# A minibinder and its mutants against a ClbS/DfsB family protein

The starting design is a 71-residue minibinder that rests its first two helices, and the loop between them, against helices of its target, a ClbS/DfsB family four-helix bundle protein. All structures and effects on binding described here come from computation, not experiment.

Target sequence: MSTPTTRAALEAAAVRGFRELDTRIESIPEPARSAPFAPRAEPSASAPPRDRDLQDVVNHLHAWHLLLLGWLDADAAGTTVAYPAEGFTWDALEVLNLELRDRHRIDSRRAASALAKARDRLRASHVDVLTRLEALSDADLFEPGGRAWLGGPLAEPVHECLGGHYAWAVDAIEAARA

Starting design: MSIEVYAEVFLNMKGVDSKRLKKFLKLAKKAPAETKEDKAIKKELIKNLKVAIKAAKIEEAKEAKRTGKSP

Structure prediction before any mutation:
């Protein structure tokens, strides 16, 4: 999936992607919505799947919104951007993602209540990212260069954490229900 | 963002706190609306955001009572 090259396309991918994700989750009634994903039919690999239920998927999106906002804030302040995260390089992405899963896990007696809270957090961070983009010019988003921490245009990590991730989440939910 | 995009984002703001809704309202008020249709969308959005902010403040006050925290 290619990174949008205009603000309108970047925003459309994020907004349509989020609506599709929200609609997809709503289409699954409880208790199935909050239930653990079904076990694999094939022999287990050396490690279990990262995302165990919809909460893990939703929290993954939220966690990357927070990382993105941190990158944008550090970049604007002229301070070191921890990319992708403090203490991690991209070589350690799998480990980072497991840590984020566990860090953001909402513990509740009822899984439906935990998922509802996770979805509220995602809606809030989705709005935070979109409103944060209003402070960035088109040049800030689409002109490459000018940032030691990033090889391409800022729109690339922005899209990956927004529309790109929402499309991934829809596919992940579809695959888990297949 | 265009006013149509603001309106679509608002439809997915269930459960968002009053502080974020106020920030969003401020931005939505600045969005250009040139056509008759866009002006109507903007007017309705601003009305609905004000209602949502009031509702969010009420819910926050209820939560503060349950947890002992100020809204």
């Amino acid at each position: 999936m290619s990174t949008p090259t205009t603000r309108a396309a970047l925003e459309a991918a994020a907004v349509r992607g989020f609506r599709e994700l929200d609609t997809r989750i709503e289409s699954i009634p409880e208790p199935a919505r909050s239930a653990p994903f079904a076990p694999r039919a094939e022999p287990s690999a050396s490690a279990p799947p990262r995302d165990r239920d919809l909460q893990d998927v939703v929290n993954h999106l939220h966690a990357w919104h927070l990382l993105l906002l941190g990158w944008l804030d550090a970049d604007a302040a002229g301070t070191t951007v921890a990319y992708p995260a403090e203490g991690f390089t991209w070589d350690a992405l799998e480990v980072l993602n497991l840590e984020l899963r566990d860090r953001h896990r909402i513990d509740s007696r009822r899984a439906a209540s935990a998922l509802a809270k996770a979805r509220d957090r995602l809606r809030a961070s989705h709005v935070d990212v979109l409103t944060r983009l209003e402070a960035l010019s088109d040049a800030d988003l689409f002109e490459p260069g000018g940032r030691a921490w990033l090889g391409g245009p800022l729109a690339e990590p922005v899209h990956e954490c927004l529309g790109g991730h929402y499309a991934w989440a829809v596919d992940a939910i579809e695959a888990a229900r297949a | 963002m265009s006013i149509e995009v603001y309106a679509e984002v608002f439809l997915n703001m269930k459960g968002v706190d009053s502080k974020r809704l106020k920030k969003f309202l401020k931005l939505a008020k600045k969005a250009p609306a040139e056509t008759k249709e866009d002006k109507a969308i903007k007017k309705e959005l601003i009305k609905n955001l004000k209602v949502a902010i009031k509702a969010a403040k009420i819910e926050e006050a209820k939560e503060a009572k349950r947890t002992g925290k100020s809204p």

Binder Met1 lies against target Glu11, and its backbone hydrogen-bonds to target Glu134. Along the binder's first helix, Glu8 meets target Val15 and Arg19, Val9 meets target Leu130, and Asn12 meets target Phe18 and Asp22. In the loop, Met13 covers target Val127, while binder Lys14 and Val16 touch target Arg123. The second helix contributes Arg20 and Leu27.

All mutations are in the binder. Each mutant is compared with the current lead, initially the starting design.

## 1. What does asparagine in place of Arg20 do?

It is predicted to be strongly deleterious. Arg20 lies against target Ala124 and Asp128, forming a salt bridge with the latter. The mutant cannot be placed reliably, perhaps because short, neutral asparagine lacks that reach and charge.

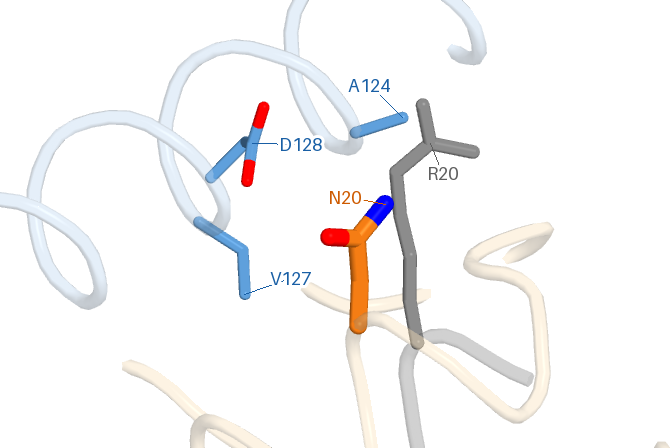
Asparagine (orange) in place of Arg20 (gray), with target Ala124, Val127 and Asp128 (blue). Each close-up shows one of several predicted models, with close polar atoms joined by dashes; the text counts only contacts that most of the models share.

## 2. How do glutamine in place of Lys23 and alanine in place of Leu27 fare?

Together they are predicted to be strongly deleterious. Position 23 loses its faint contact with target Thr131. Leucine rests on target Thr131 and Glu134, whereas alanine only grazes Glu134, suggesting lost packing. Binder Tyr6 and the Lys14 backbone gain hydrogen bonds to target Glu134 and Arg123, respectively, while binder Met1 loses its own.

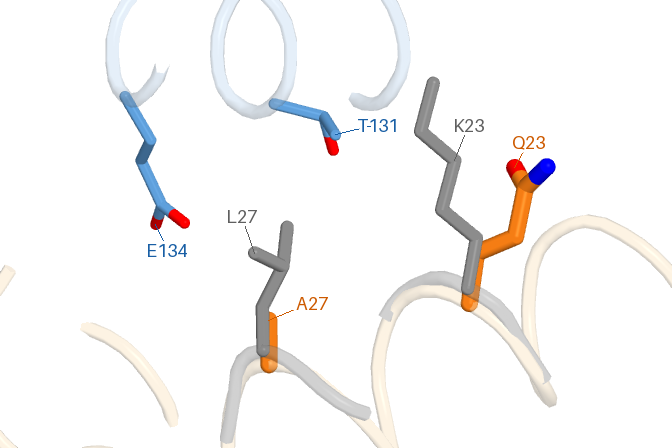
Glutamine and alanine in place of Lys23 and Leu27, with target Thr131 and Glu134.

## 3. What about lysine in place of Leu27?

The prediction is strongly deleterious, and no dependable binding arrangement emerges. Lysine might seem a partner for target Glu134, but leucine's branched, nonpolar surface may matter more.

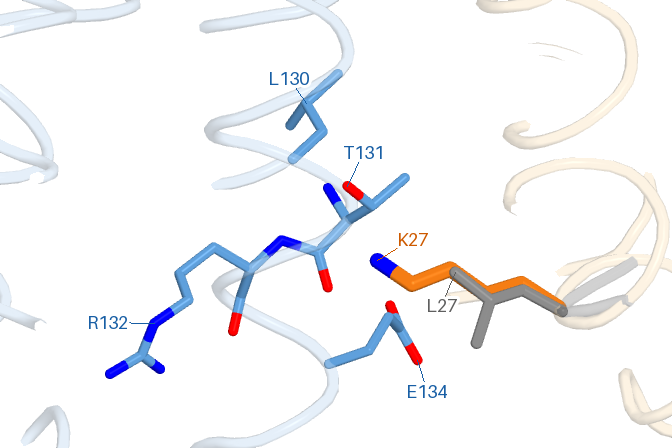
Lysine in place of Leu27, overlaid on the lead's pose, with target Leu130, Thr131, Arg132 and Glu134.

## 4. What follows from glutamine in place of Arg20 and phenylalanine in place of Leu27?

This pair is predicted to be strongly deleterious, leaving the binder's position uncertain. Glutamine cannot form the salt bridge to target Asp128, and phenylalanine adds bulk. Either could be responsible.

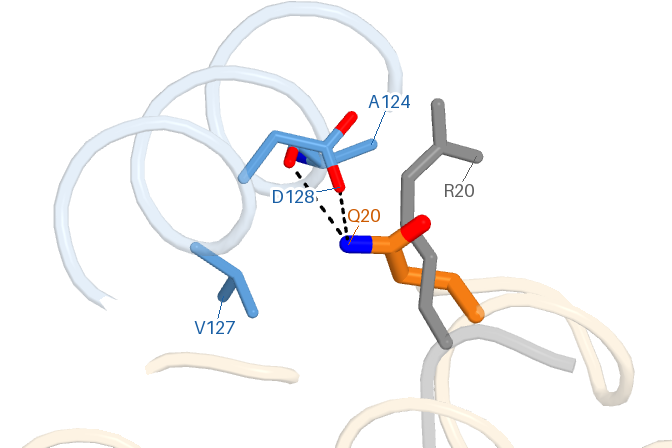
Glutamine in place of Arg20, with target Ala124, Val127 and Asp128.

## 5. How does proline in place of Lys14 compare?

A large deleterious effect is predicted. Lys14 leans on target Arg123, but the mutant has no trustworthy placement. Proline restricts the backbone and may distort the loop.

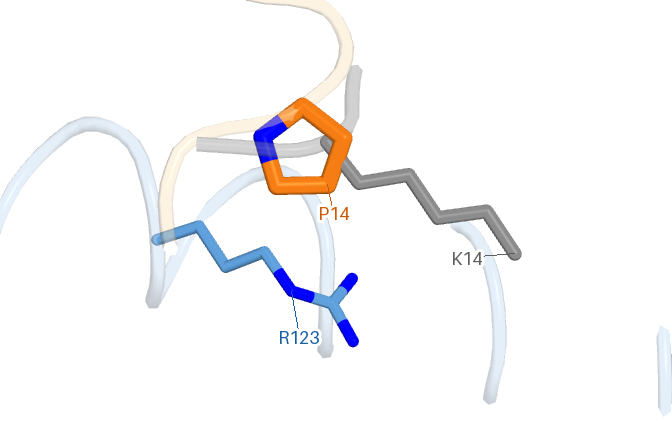
Proline in place of Lys14, with target Arg123.

## 6. What does tyrosine in place of Leu27 do?

It is predicted to be strongly deleterious. Tyrosine touches target Thr131 and Glu134 just as leucine does, so the contacts do not explain the result.

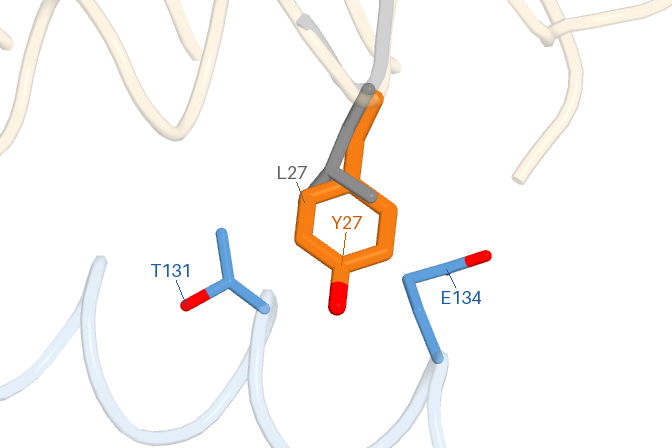
Tyrosine in place of Leu27, with target Thr131 and Glu134.

## 7. How does tyrosine in place of Lys14 fare?

The mutation is predicted to be roughly neutral and is not kept. Tyrosine preserves the contact with target Arg123 and adds a hydrogen bond to target Asp22. An extra bond need not help, since polar groups give up water to form it.

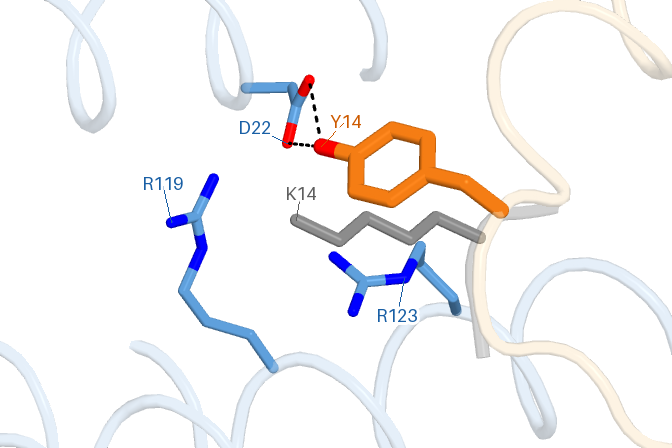
Tyrosine in place of Lys14, with target Asp22, Arg119 and Arg123.

## 8. What about histidine in place of both Arg20 and Lys23?

The double mutant is predicted to be strongly deleterious and cannot be positioned with confidence. Shorter and mostly uncharged, histidine probably substitutes poorly for arginine opposite target Asp128, though the two mutations are not separated.

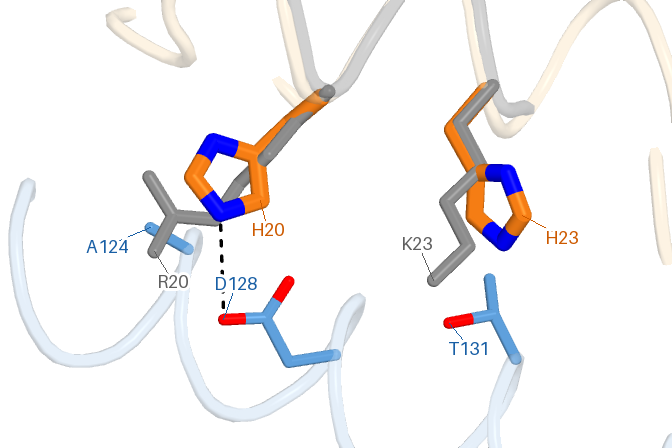
Histidines in place of Arg20 and Lys23, with target Ala124, Asp128 and Thr131.

## 9. What happens with glycine in place of Arg20?

The predicted effect is strongly deleterious, with no reliable complex. Glycine removes the entire side chain that meets target Ala124 and Asp128, and may also loosen the second helix.

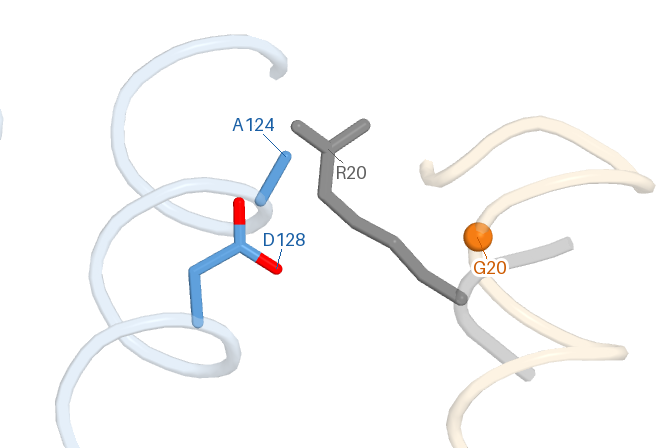
Glycine in place of Arg20, with target Ala124 and Asp128.

## 10. How do alanine in place of Met1 and glutamine in place of Leu27 compare?

They are predicted to be strongly deleterious, and how the mutant sits is unclear. One shortens the side chain beside target Glu11, and the other makes the one beside target Thr131 polar. Both may cost nonpolar packing.

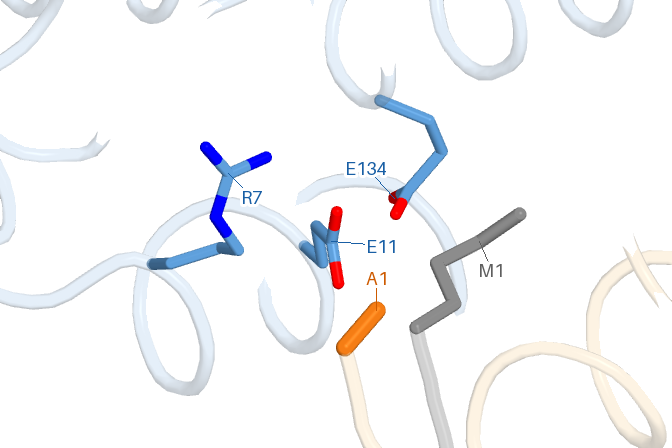
Alanine in place of Met1, with target Arg7, Glu11 and Glu134.

## 11. What does leucine in place of Arg20 do?

It is predicted to be strongly deleterious. Leucine contacts target Ala124, Val127 and Asp128, and binder Val16 now reaches target Ala124, but the salt bridge disappears. Binder Lys23 also sits near the like-charged target Arg132. Added packing apparently cannot offset poorer charge pairing.

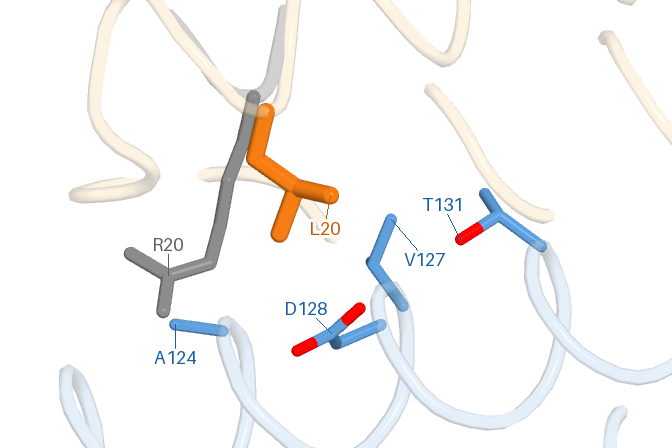
Leucine in place of Arg20, with target Ala124, Val127, Asp128 and Thr131.

## 12. How does valine in place of Glu8 fare?

This mutation is predicted to be deleterious. Valine stays against target Val15 but forfeits the salt bridge to target Arg19, the likely source of the cost.

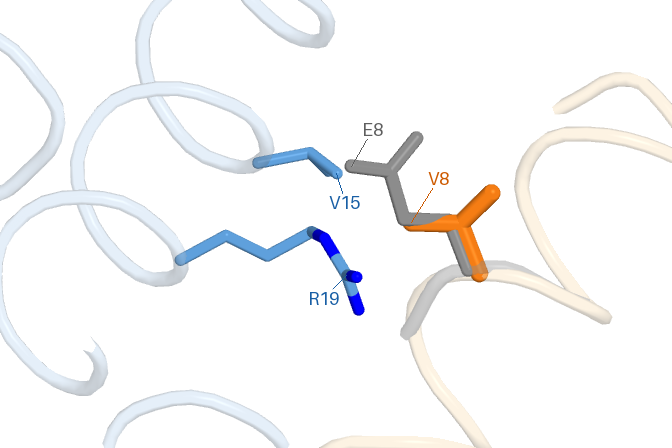
Valine in place of Glu8, with target Val15 and Arg19.

## 13. What happens with arginine in place of Phe24?

A strongly deleterious effect is predicted, without a dependable placement. Phe24, in the second helix, only brushes target Val127 and Thr131, so those contacts explain little. Its ring may support the binder's own fold, which a charge could disturb.

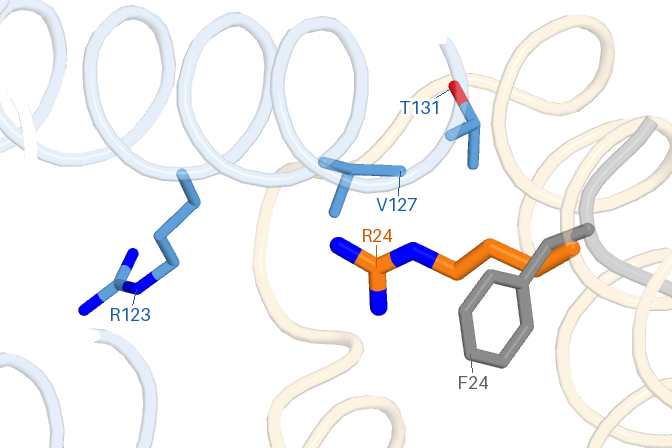
Arginine in place of Phe24, overlaid on the lead's pose, with target Arg123, Val127 and Thr131.

## 14. What about isoleucine in place of Glu8?

It is predicted to be deleterious. Like valine, isoleucine retains contact with target Val15 and loses the bridge to target Arg19, again suggesting that the negative charge matters.

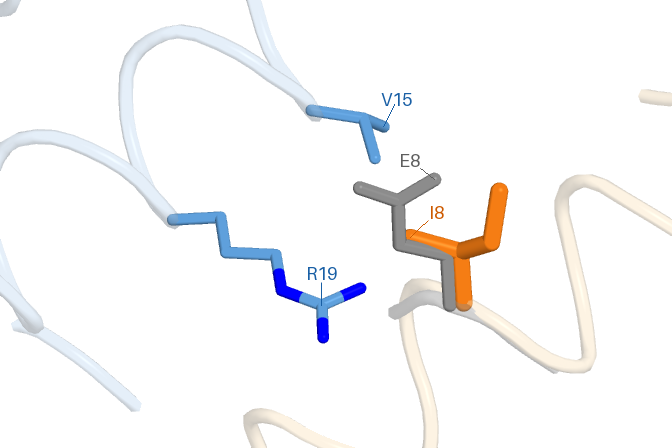
Isoleucine in place of Glu8, with target Val15 and Arg19.

## 15. What does glutamine in place of Asp38 do?

It is predicted to be beneficial, and this mutant becomes the current lead. Position 38 lies in the third helix, where neither residue consistently touches the target, so the contacts leave the gain unexplained.

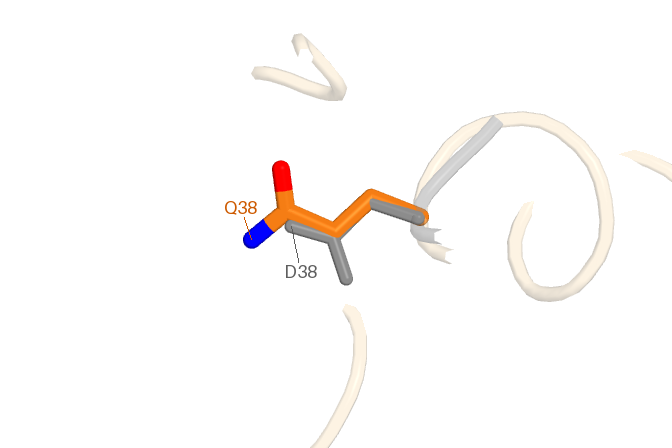
Glutamine in place of Asp38, with no target residue near enough to draw.

## 16. How do arginine in place of Tyr6 and alanine in place of Leu27 fare?

The pair is predicted to be beneficial and joins Gln38 in the current lead. On the first helix, tyrosine only skims target Glu134, whereas arginine forms a salt bridge with it. Alanine gives up leucine's contact with target Thr131. The new bridge plausibly outweighs that loss, but neither mutation is tested alone.

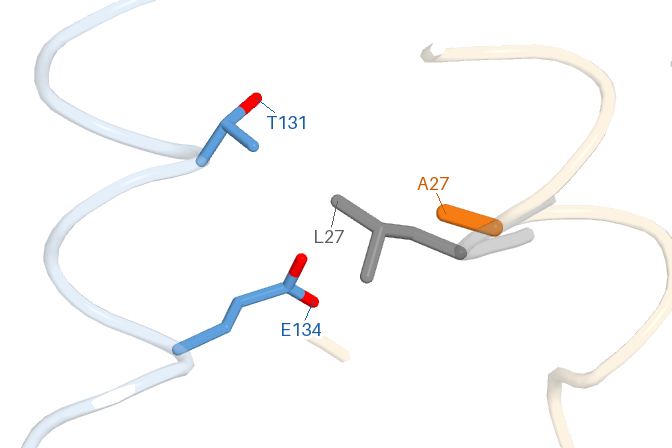
Alanine in place of Leu27, with target Thr131 and Glu134.

## 17. What happens with alanine in place of Val9?

The mutation is predicted to be beneficial and is carried forward. Valine contacts target Leu130, while alanine contacts target Val15. Binder Val5 takes over from Glu8 against target Val15, binder Glu8 gains a salt bridge to target Arg16, and the Met1 backbone hydrogen-bonds to target Glu11. Binder Lys14 and Val16 lose their packing against target Arg123. The smaller side chain may let the first helix settle differently.

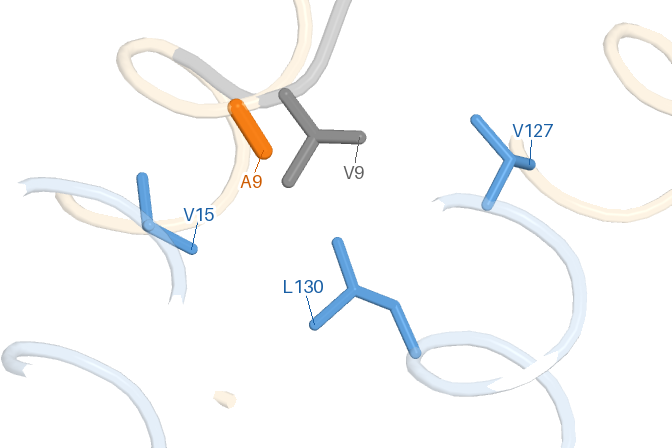
Alanine in place of Val9, with target Val15, Val127 and Leu130.

## What the predictions favor

The best design overall carries Arg6, Ala9, Ala27 and Gln38, and its predicted binding is far better than the starting design's.

Final sequence: MSIEVRAEAFLNMKGVDSKRLKKFLKAAKKAPAETKEQKAIKKELIKNLKVAIKAAKIEEAKEAKRTGKSP

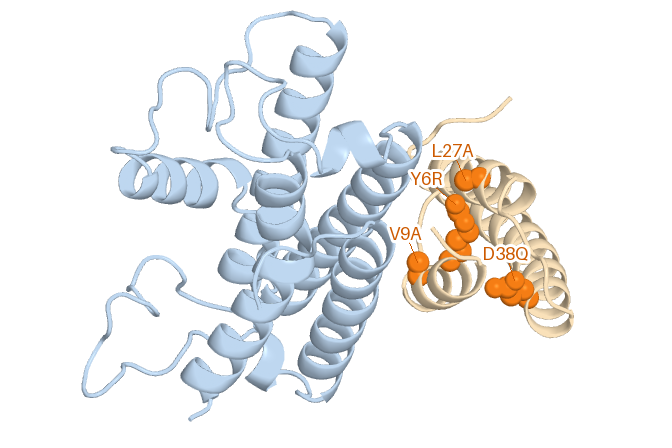
The final complex, with the target pale blue, the binder pale orange and side chains that differ from the start as orange spheres.

The predictions favor complementary charges: binder Arg20 opposite target Asp128, binder Glu8 opposite target Arg16 or Arg19, and binder Arg6 opposite target Glu134. Arginine at position 20 has the most support, since every replacement tried fares far worse.

Among these pairs, the final design sets Val5 and a small Ala9 on target Val15, and Met13 and Val16 on target Val127. Binder Asn12 hydrogen-bonds to target Asp22, and binder Met1 lies against target Glu11 and Leu130. Position 27 appears to depend on context: leucine outranks lysine and tyrosine, while alanine, which finally rests on target Glu134, appears in improved designs only alongside Arg6 and Gln38.

The predictions argue against removing the binder's charges at positions 8 and 20, putting proline at loop position 14, or exchanging aromatic Phe24 for arginine.